Target, the anti-sigma factor antagonist from Actinomadura viridis: MTTTSEHPVRRPPVSGFPRGPSSSARLSVTVRRQGGWTVLVMRGELDLGTVEVLEDTFAEQLMDARSRGDRPALALEMSRLKFCDSSGLNALLRSWKAIQAAEGRLVLIAPARQPARLLRTTGLDRRLPIRSEPPDVLAGR

Starting design, a 68-residue minibinder: SSEPSEGETEEEQRRRYERMREEFKRRVPDYGPDSPEARRRAREALREFGVNPDDEGLANILLYLAFN

Predicted complex (target, then binder):
Amino acid sequence: MTTTSEHPVRRPPVSGFPRGPSSSARLSVTVRRQGGWTVLVMRGELDLGTVEVLEDTFAEQLMDARSRGDRPALALEMSRLKFCDSSGLNALLRSWKAIQAAEGRLVLIAPARQPARLLRTTGLDRRLPIRSEPPDVLAGR
Amino acid sequence: SSEPSEGETEEEQRRRYERMREEFKRRVPDYGPDSPEARRRAREALREFGVNPDDEGLANILLYLAFN
Repeated sequence: MTTTSEHPVRRPPVSGFPRGPSSSARLSVTVRRQGGWTVLVMRGELDLGTVEVLEDTFAEQLMDARSRGDRPALALEMSRLKFCDSSGLNALLRSWKAIQAAEGRLVLIAPARQPARLLRTTGLDRRLPIRSEPPDVLAGR
Repeated sequence: SSEPSEGETEEEQRRRYERMREEFKRRVPDYGPDSPEARRRAREALREFGVNPDDEGLANILLYLAFN
């Protein structure tokens, strides 16, 4: 079992093609490892125009865990996600379904005010695990 | 996209989503959430609640919640 990267793994920009200010700047997802968890730190807005940033990163980390023979354990850090709409919630739901199918674990961490409200009002907060801090931070600090 | 928020409190929005979930559950019996019949009835329910019936994200969420 090799969680070989204790380094935060940022998605490197394409060479000579950093994200265009409007499209890439609206959502960034940075990968970090904390204990046995891979943490996707989200910043910006999750909507129809940006869901692929989350979904591509999520799928990549899920496949990496599976290729190492690991039971996937992914966390979405959402304290800096300023906005989420129904398309964004659907992307979270798709991620949840994908990792459940892989027999992995998913937690949502510290959703900011607006995404937290949408999770509460739709009722998704009762189906998806939400925590204030990553599990390994709380348990193995 | 799926709803105006002017004047609607969080509690009013939560109750509206609850009514939508219950209506989805009533309209989509034991077909399962992925059946073509379930999706057709979900679109009809969205239309009746005054939301975009082509909001596939919202439809997927409400179908999931109705059966899970």

The site is a helical surface of the target, where nonpolar Leu89, Leu93, Trp96 and Leu124 lie among polar Ser86, Asn90, Thr121 and Thr122 and basic Lys97, Arg117, Arg120 and Arg127. Binder helix 1 meets the stretch from Arg117 to Thr122 using Glu10, Gln13, Arg14, Tyr17 and Arg21. Binder helix 3 covers the rest with Asn60, Ile61, Tyr64 and Leu65, flanked by loop residues Asp55 and Asn68.

All structures here are models, and all effects on binding are computed from them rather than measured. Each variant is compared with the reference, meaning the best design so far, and edits are always on the binder.

Tyr64Leu, in helix 3, scores far below the starting design. The tyrosine lies against target Leu93, Trp96, Lys97 and Arg127 and hydrogen-bonds to Trp96. With leucine the binder cannot be placed reliably, so there are no new contacts to inspect. Leucine is nonpolar but shorter and branched, which suggests that hydrophobicity alone is not enough here.

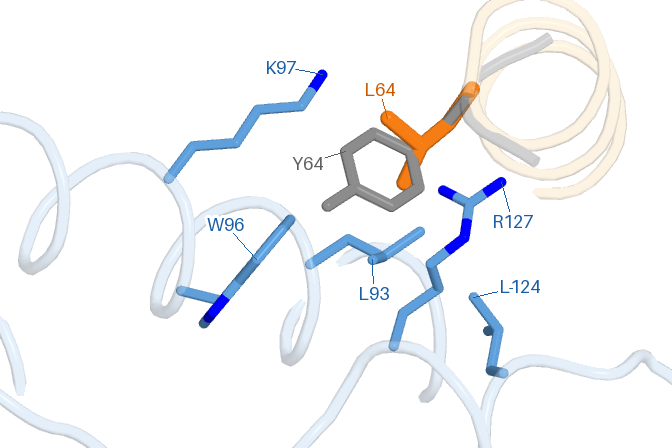
Tyr64Leu, with the old side chain in gray, the new one in orange, and target Leu93, Trp96, Lys97, Leu124 and Arg127 in blue. Dashes in these pictures mark polar contacts in a single prediction; some don't hold up in repeat predictions, and the text doesn't count them.

With Ile61His, predicted binding is much weaker. Ile61 sits a turn earlier in helix 3, packed against target Ser86, Leu89 and Asn90, and the variant has no well-defined binding mode. A flat, polar imidazole is probably a poor substitute for a branched hydrocarbon beside Leu89.

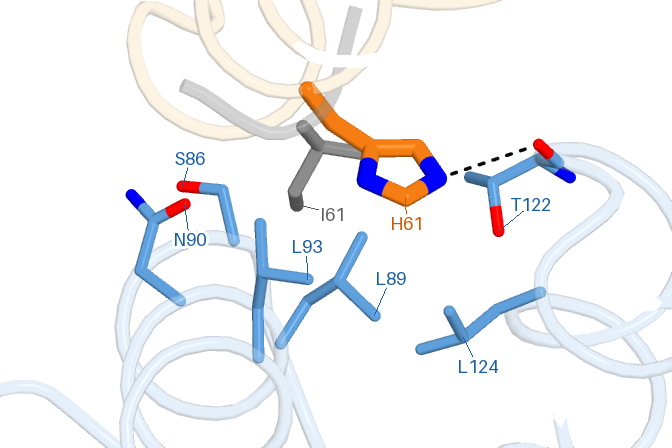
Ile61His among target Ser86, Leu89, Asn90, Leu93, Thr122 and Leu124.

Tyr17Gln, in helix 1, is expected to reduce affinity sharply. The tyrosine rests on target Thr121 and Thr122, whereas the glutamine variant gives no trustworthy complex. Threonines offer methyl groups as well as hydroxyls, and a flexible amide may be unable to cover them as a ring does.

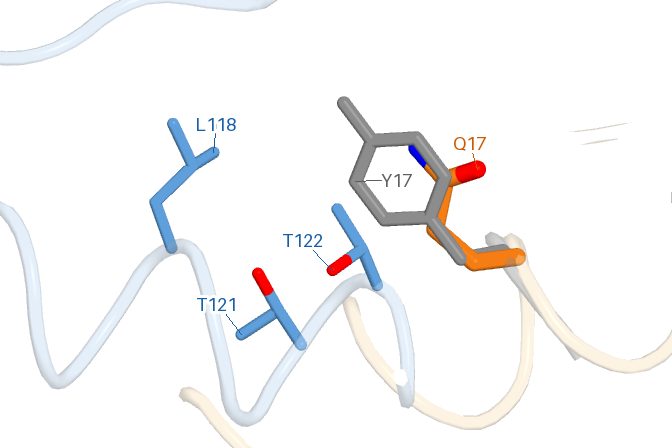
Tyr17Gln beside target Leu118, Thr121 and Thr122.

The predicted effect of Ile61Tyr is strongly negative. Isoleucine's fit against target Ser86, Leu89 and Asn90 gives way to an uncertain placement of the whole binder. Tyrosine has plenty of nonpolar surface, so its length and shape are the likelier problem.

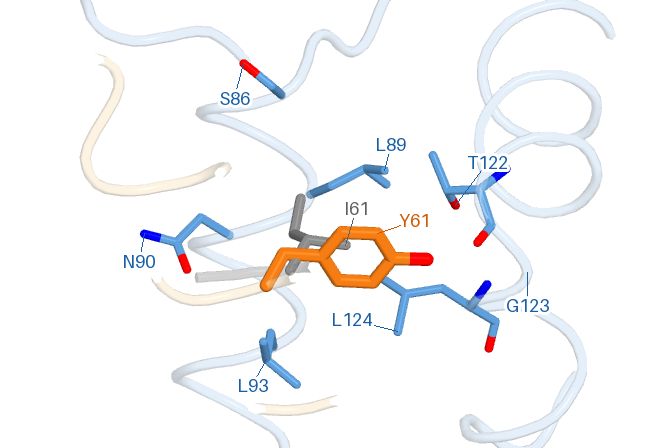
Ile61Tyr laid onto the reference pose, with target residues including Ser86, Leu89, Asn90 and Leu124.

Tyr64Lys also scores far below the reference. No dependable arrangement emerges once the ring is taken away from target Leu93 and Trp96. Besides losing that packing, the edit would bring a positive charge near target Lys97 and Arg127, which plausibly adds repulsion.

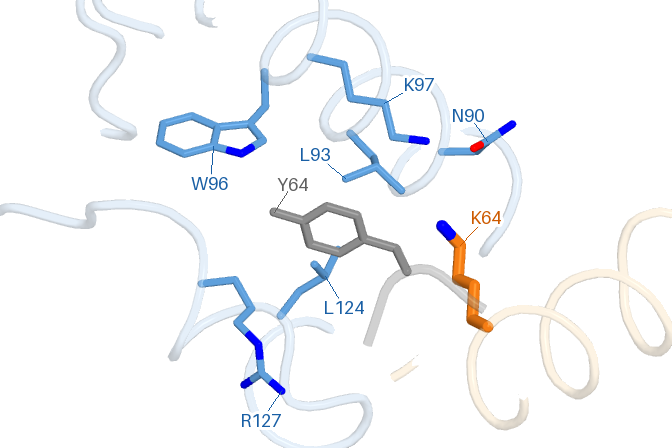
Tyr64Lys superimposed on the reference pose, near target Leu93, Trp96, Lys97 and Arg127.

Glu10Tyr leaves predicted binding essentially unchanged, and the edit is not kept. In helix 1, Glu10 packs against target Arg117 and forms a salt bridge with Arg120. Tyrosine gives up the salt bridge but lies against both arginines. Aromatic rings often pair well with guanidinium groups, so one kind of interaction may be compensating for the other.

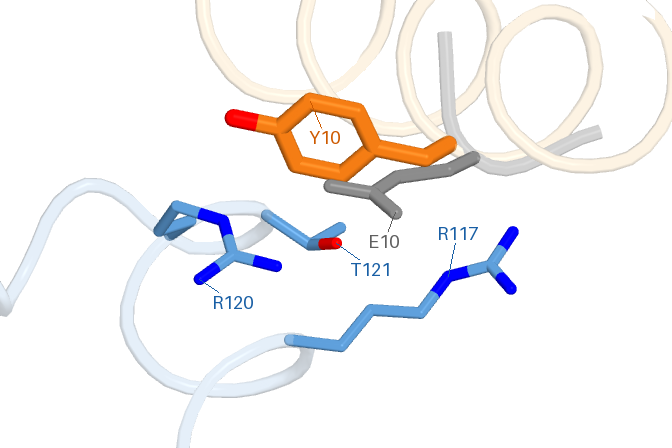
Glu10Tyr with target Arg117, Arg120 and Thr121.

Tyr64His scores about level with the reference, so tyrosine stays. Histidine keeps the contact with target Leu93 but loses those with Trp96, Lys97 and Arg127, including the hydrogen bond. Set beside leucine and lysine, this suggests that a flat ring against Leu93 matters more than the rest of tyrosine's reach.

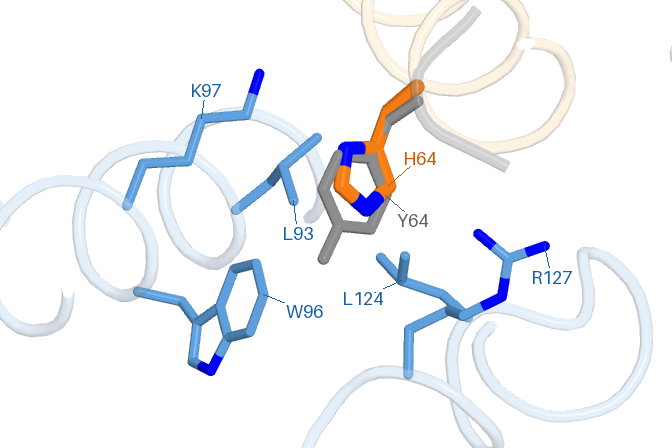
Tyr64His facing target Leu93, Trp96, Lys97, Leu124 and Arg127.

For Leu58Asn, in helix 3, predicted binding is far weaker. Leu58 only grazes target Ser86, yet the asparagine variant cannot be docked with any certainty. So slight a contact does not explain the result. Leucine may support the binder's own fold, a job for which polar asparagine, a poor helix former, is ill suited.

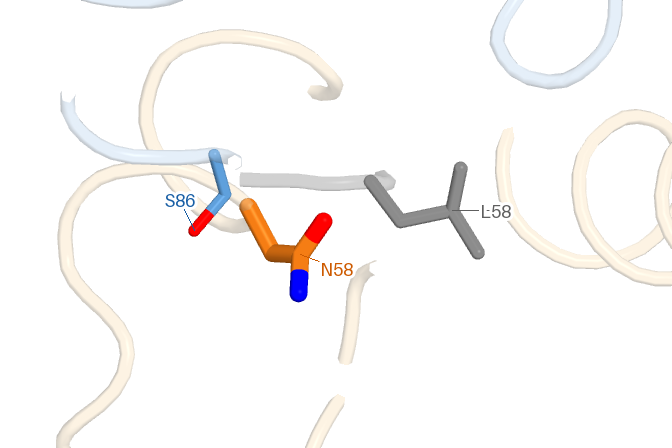
Leu58Asn next to target Ser86.

Ile61Arg is expected to reduce affinity greatly. A compact side chain against target Ser86, Leu89 and Asn90 becomes a long, charged one, and the binder's position is left unresolved. As with histidine and tyrosine, the likely reading is that this spot has little tolerance for added bulk or polarity.

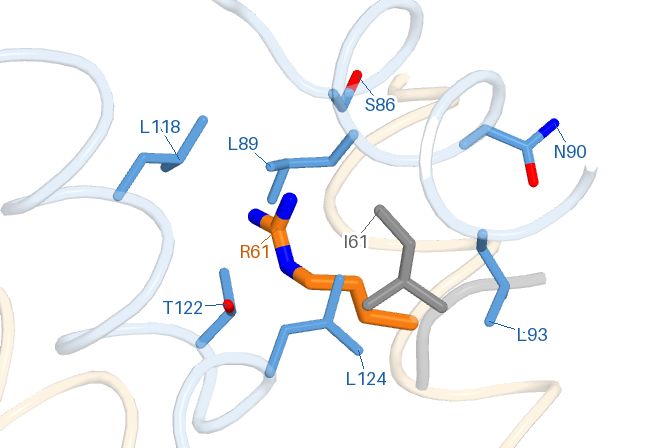
Ile61Arg overlaid on the reference pose, with target residues including Ser86, Leu89, Asn90 and Leu93.

Asn60Gly has a large negative predicted effect. Asn60 leans from helix 3 onto target Asn90, and without its side chain no convincing complex is found. Glycine both removes that contact and tends to loosen a helix, and this variant cannot separate the two costs.

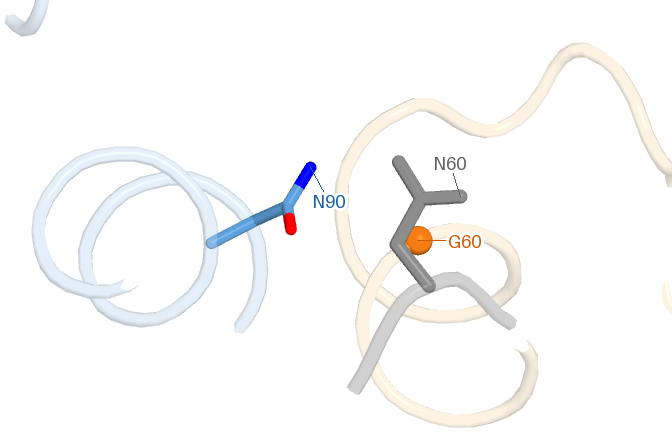
Asn60Gly opposite target Asn90.

With Tyr17Phe, predicted binding is stronger, and the variant becomes the reference. Tyrosine touched target Thr121 and Thr122, while phenylalanine settles on Thr122. Elsewhere, binder Leu65 loses contact with target Gly123 and Leu124, and binder Asn68 loses its backbone hydrogen bond to target Arg127. These losses do not account for a gain. Taken with Tyr17Gln, the result suggests that the ring is the useful part, and that the hydroxyl may cost more to shield from water than it gives back.

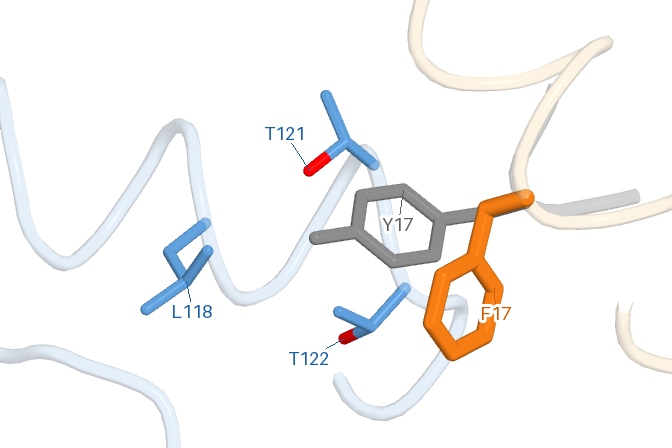
Tyr17Phe alongside target Leu118, Thr121 and Thr122.

Ile61Ala, made with Phe17 in place, scores far below the new reference. Here isoleucine packs against target Ser86 and Leu89, whereas alanine only skims Leu89, Leu93 and Leu124. A methyl group presumably leaves the space underfilled, so going smaller looks no more useful than going larger.

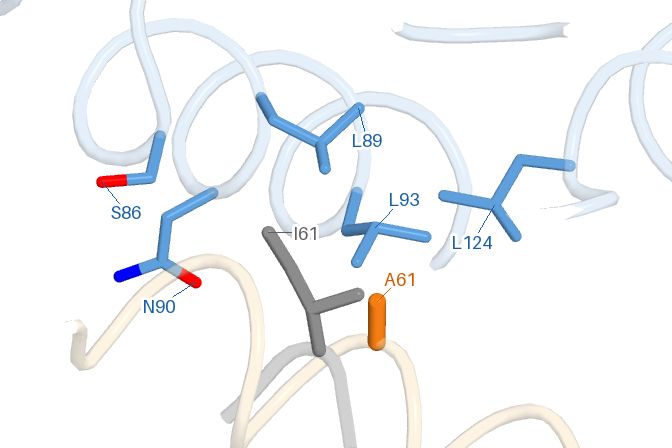
Ile61Ala amid target Ser86, Leu89, Asn90, Leu93 and Leu124.

Phe67His is expected to enhance affinity, and it joins Tyr17Phe in the reference. Neither side chain at this position, at the end of helix 3, makes a lasting contact with the target. The differences appear elsewhere: binder Ile61 regains its packing against target Asn90, and binder Tyr64 loses its hydrogen bond to target Trp96. The benefit is probably indirect, perhaps a small change in how helix 3 sits, but the contacts leave the cause open.

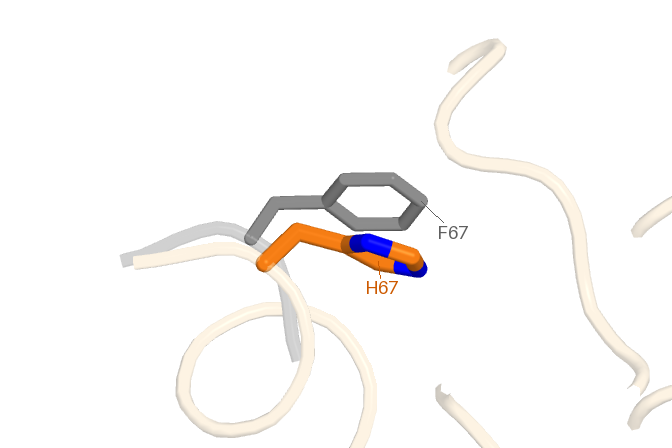
Phe67His, with no target residue near enough to be drawn.

The predicted effect of Asn60Asp is negative. Aspartate keeps the packing against target Asn90 and even adds a hydrogen bond to it, so the contacts alone would point the other way. One possibility is that partly burying a carboxylate beside a neutral partner costs more than the bond repays.

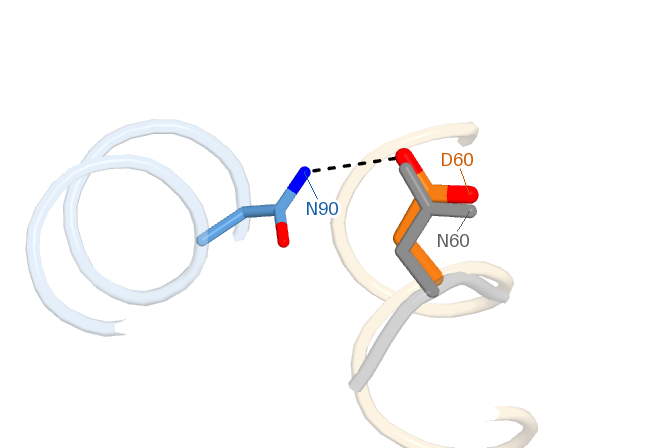
Asn60Asp beside target Asn90.

Gly57Ala scores below the reference. This helix 3 glycine only brushes target Ser86 and Asn90, while alanine presses against Ser86, Ser87 and Asn90. The binder shifts, and its Tyr64 recovers the hydrogen bond to target Trp96. Alanine usually stabilizes a helix better than glycine, but here its methyl group may act as a wedge where the two proteins need to approach closely.

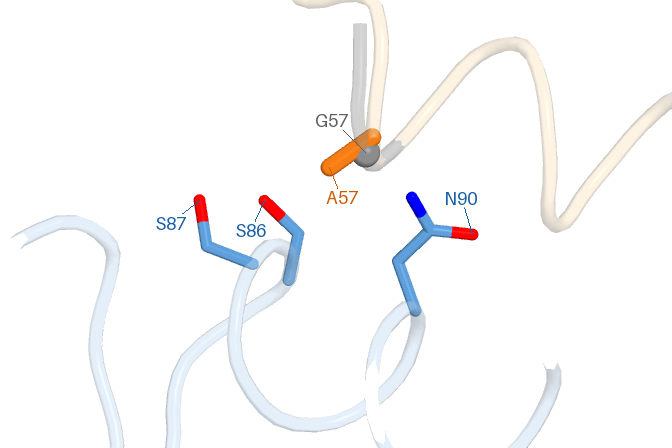
Gly57Ala with target Ser86, Ser87 and Asn90.

Leu58Tyr makes predicted binding much weaker. Tyrosine turns leucine's glancing contact with target Ser86 into real packing, but the binder moves. Its Ile61 leaves target Ser86 and Asn90 and picks up Leu124, its Glu10 comes off target Thr121, and its Arg14 ends up against the like-charged target Arg120. The larger ring seems to gain a local contact at the expense of both interface helices. Together with Leu58Asn, this points to leucine helping to set the binder's geometry.

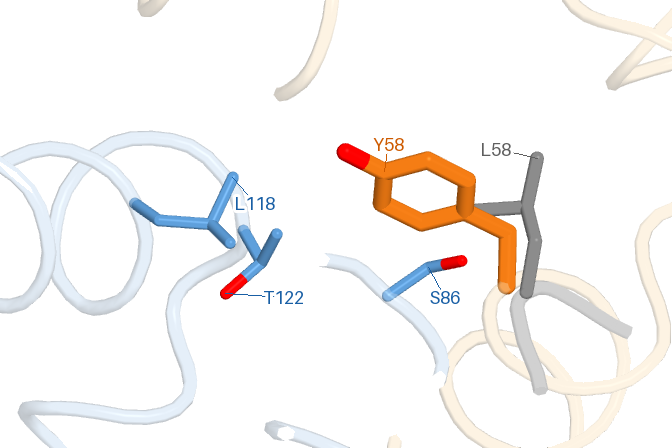
Leu58Tyr near target Ser86, Leu118 and Thr122.

Tyr64Leu, now on the reference carrying Phe17 and His67, again has a strongly negative predicted effect. This time the complex can be inspected: tyrosine lies against target Leu93 and Lys97, and leucine reaches only Leu93. Histidine also reached only Leu93, in the starting design, without a clear penalty. The difference therefore probably lies in how a ring fits this surface, more than in the lost Lys97 contact.

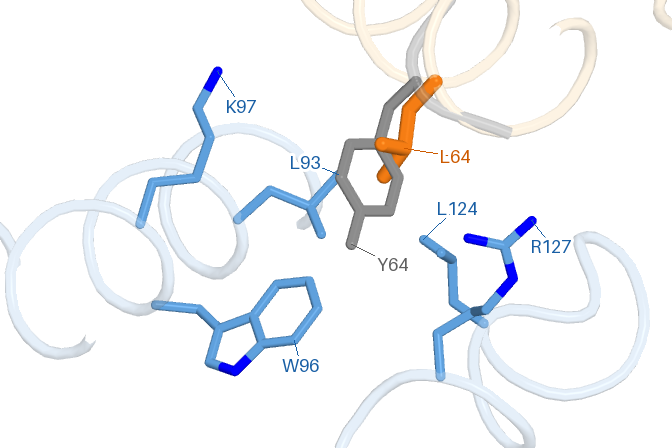
Tyr64Leu with target Leu93, Trp96, Lys97, Leu124 and Arg127.

Glu3Arg is neutral in its predicted effect and is not carried forward. The position is in the loop at the binder's N-terminus, and neither residue engages the target consistently, which is presumably why even a charge reversal makes little difference.

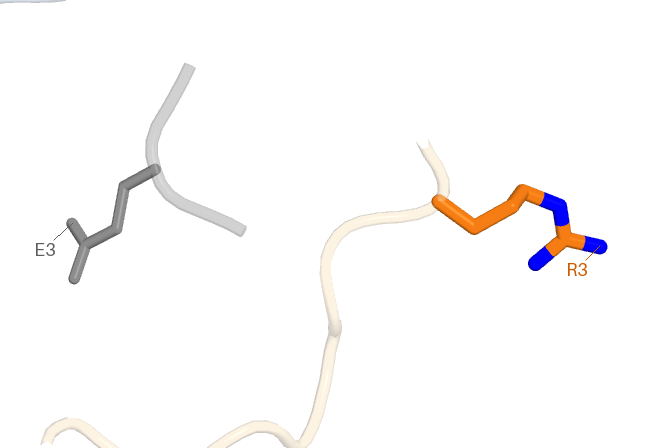
Glu3Arg, with the reference binder laid onto the variant's pose and no target residue close enough to show.

Glu10Trp is expected to reduce affinity substantially. Glutamate touches target Arg117 and Thr121 and pairs its charge with Arg120, whereas tryptophan lies against the arginines with no salt bridge. The binder is displaced, so that its Gln13 loses both a hydrogen bond to target Arg117 and contact with Thr121, and its Ile61 lifts off target Asn90. Tyrosine made similar local contacts without a clear cost, so the bulkier indole may be responsible, although the two edits were made on different references.

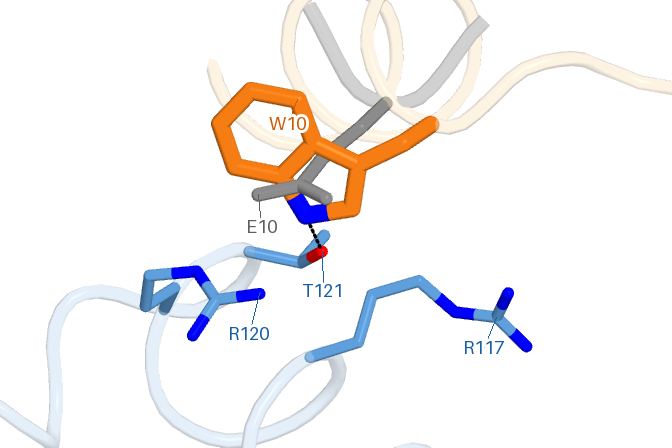
Glu10Trp against target Arg117, Arg120 and Thr121.

The best design overall is Tyr17Phe/Phe67His, with a confidently modelled interface and much stronger predicted binding than the start.

Its sequence: SSEPSEGETEEEQRRRFERMREEFKRRVPDYGPDSPEARRRAREALREFGVNPDDEGLANILLYLAHN

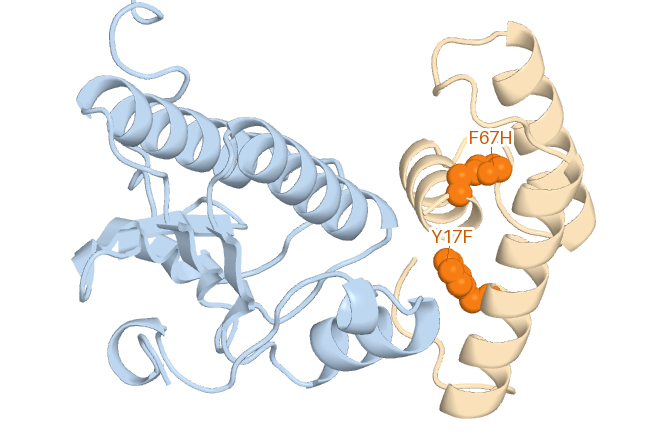
The final complex, with the target in pale blue, the binder in pale orange, and the side chains changed by Tyr17Phe/Phe67His as orange spheres.

For this target, the predictions favor a binder that lays one helix closely along target Ser86 to Lys97. Binder position 61 is best served by a medium, branched, nonpolar side chain against target Ser86, Leu89 and Asn90, with isoleucine far ahead of everything else tried. Position 64 appears to need a ring on target Leu93, either tyrosine or histidine, while the hydrogen bond to target Trp96 looks dispensable. Around them, the preferred binder residues are glycine at 57, leucine at 58, neutral asparagine at 60 and, away from direct contact, histidine over phenylalanine at 67.

Along target Arg117 to Thr122, the predictions favor phenylalanine at binder position 17 and glutamate at 10, where tyrosine was also tolerated in the starting design. The final model further places binder Gln13 on target Arg117 and Thr121, binder Arg14 on target Thr121, binder Asp55 on target Ser86 and binder Leu65 on target Arg127, though no variant tests those positions.

The predictions argue against losing the rings at binder positions 17 and 64, resizing 61, putting glycine or aspartate at 60, making 58 polar, or adding pose-shifting bulk such as alanine at 57, tyrosine at 58 or tryptophan at 10. Several variants gain a local contact and still score below their reference, so a new contact is best judged by what happens to the rest of the modelled interface.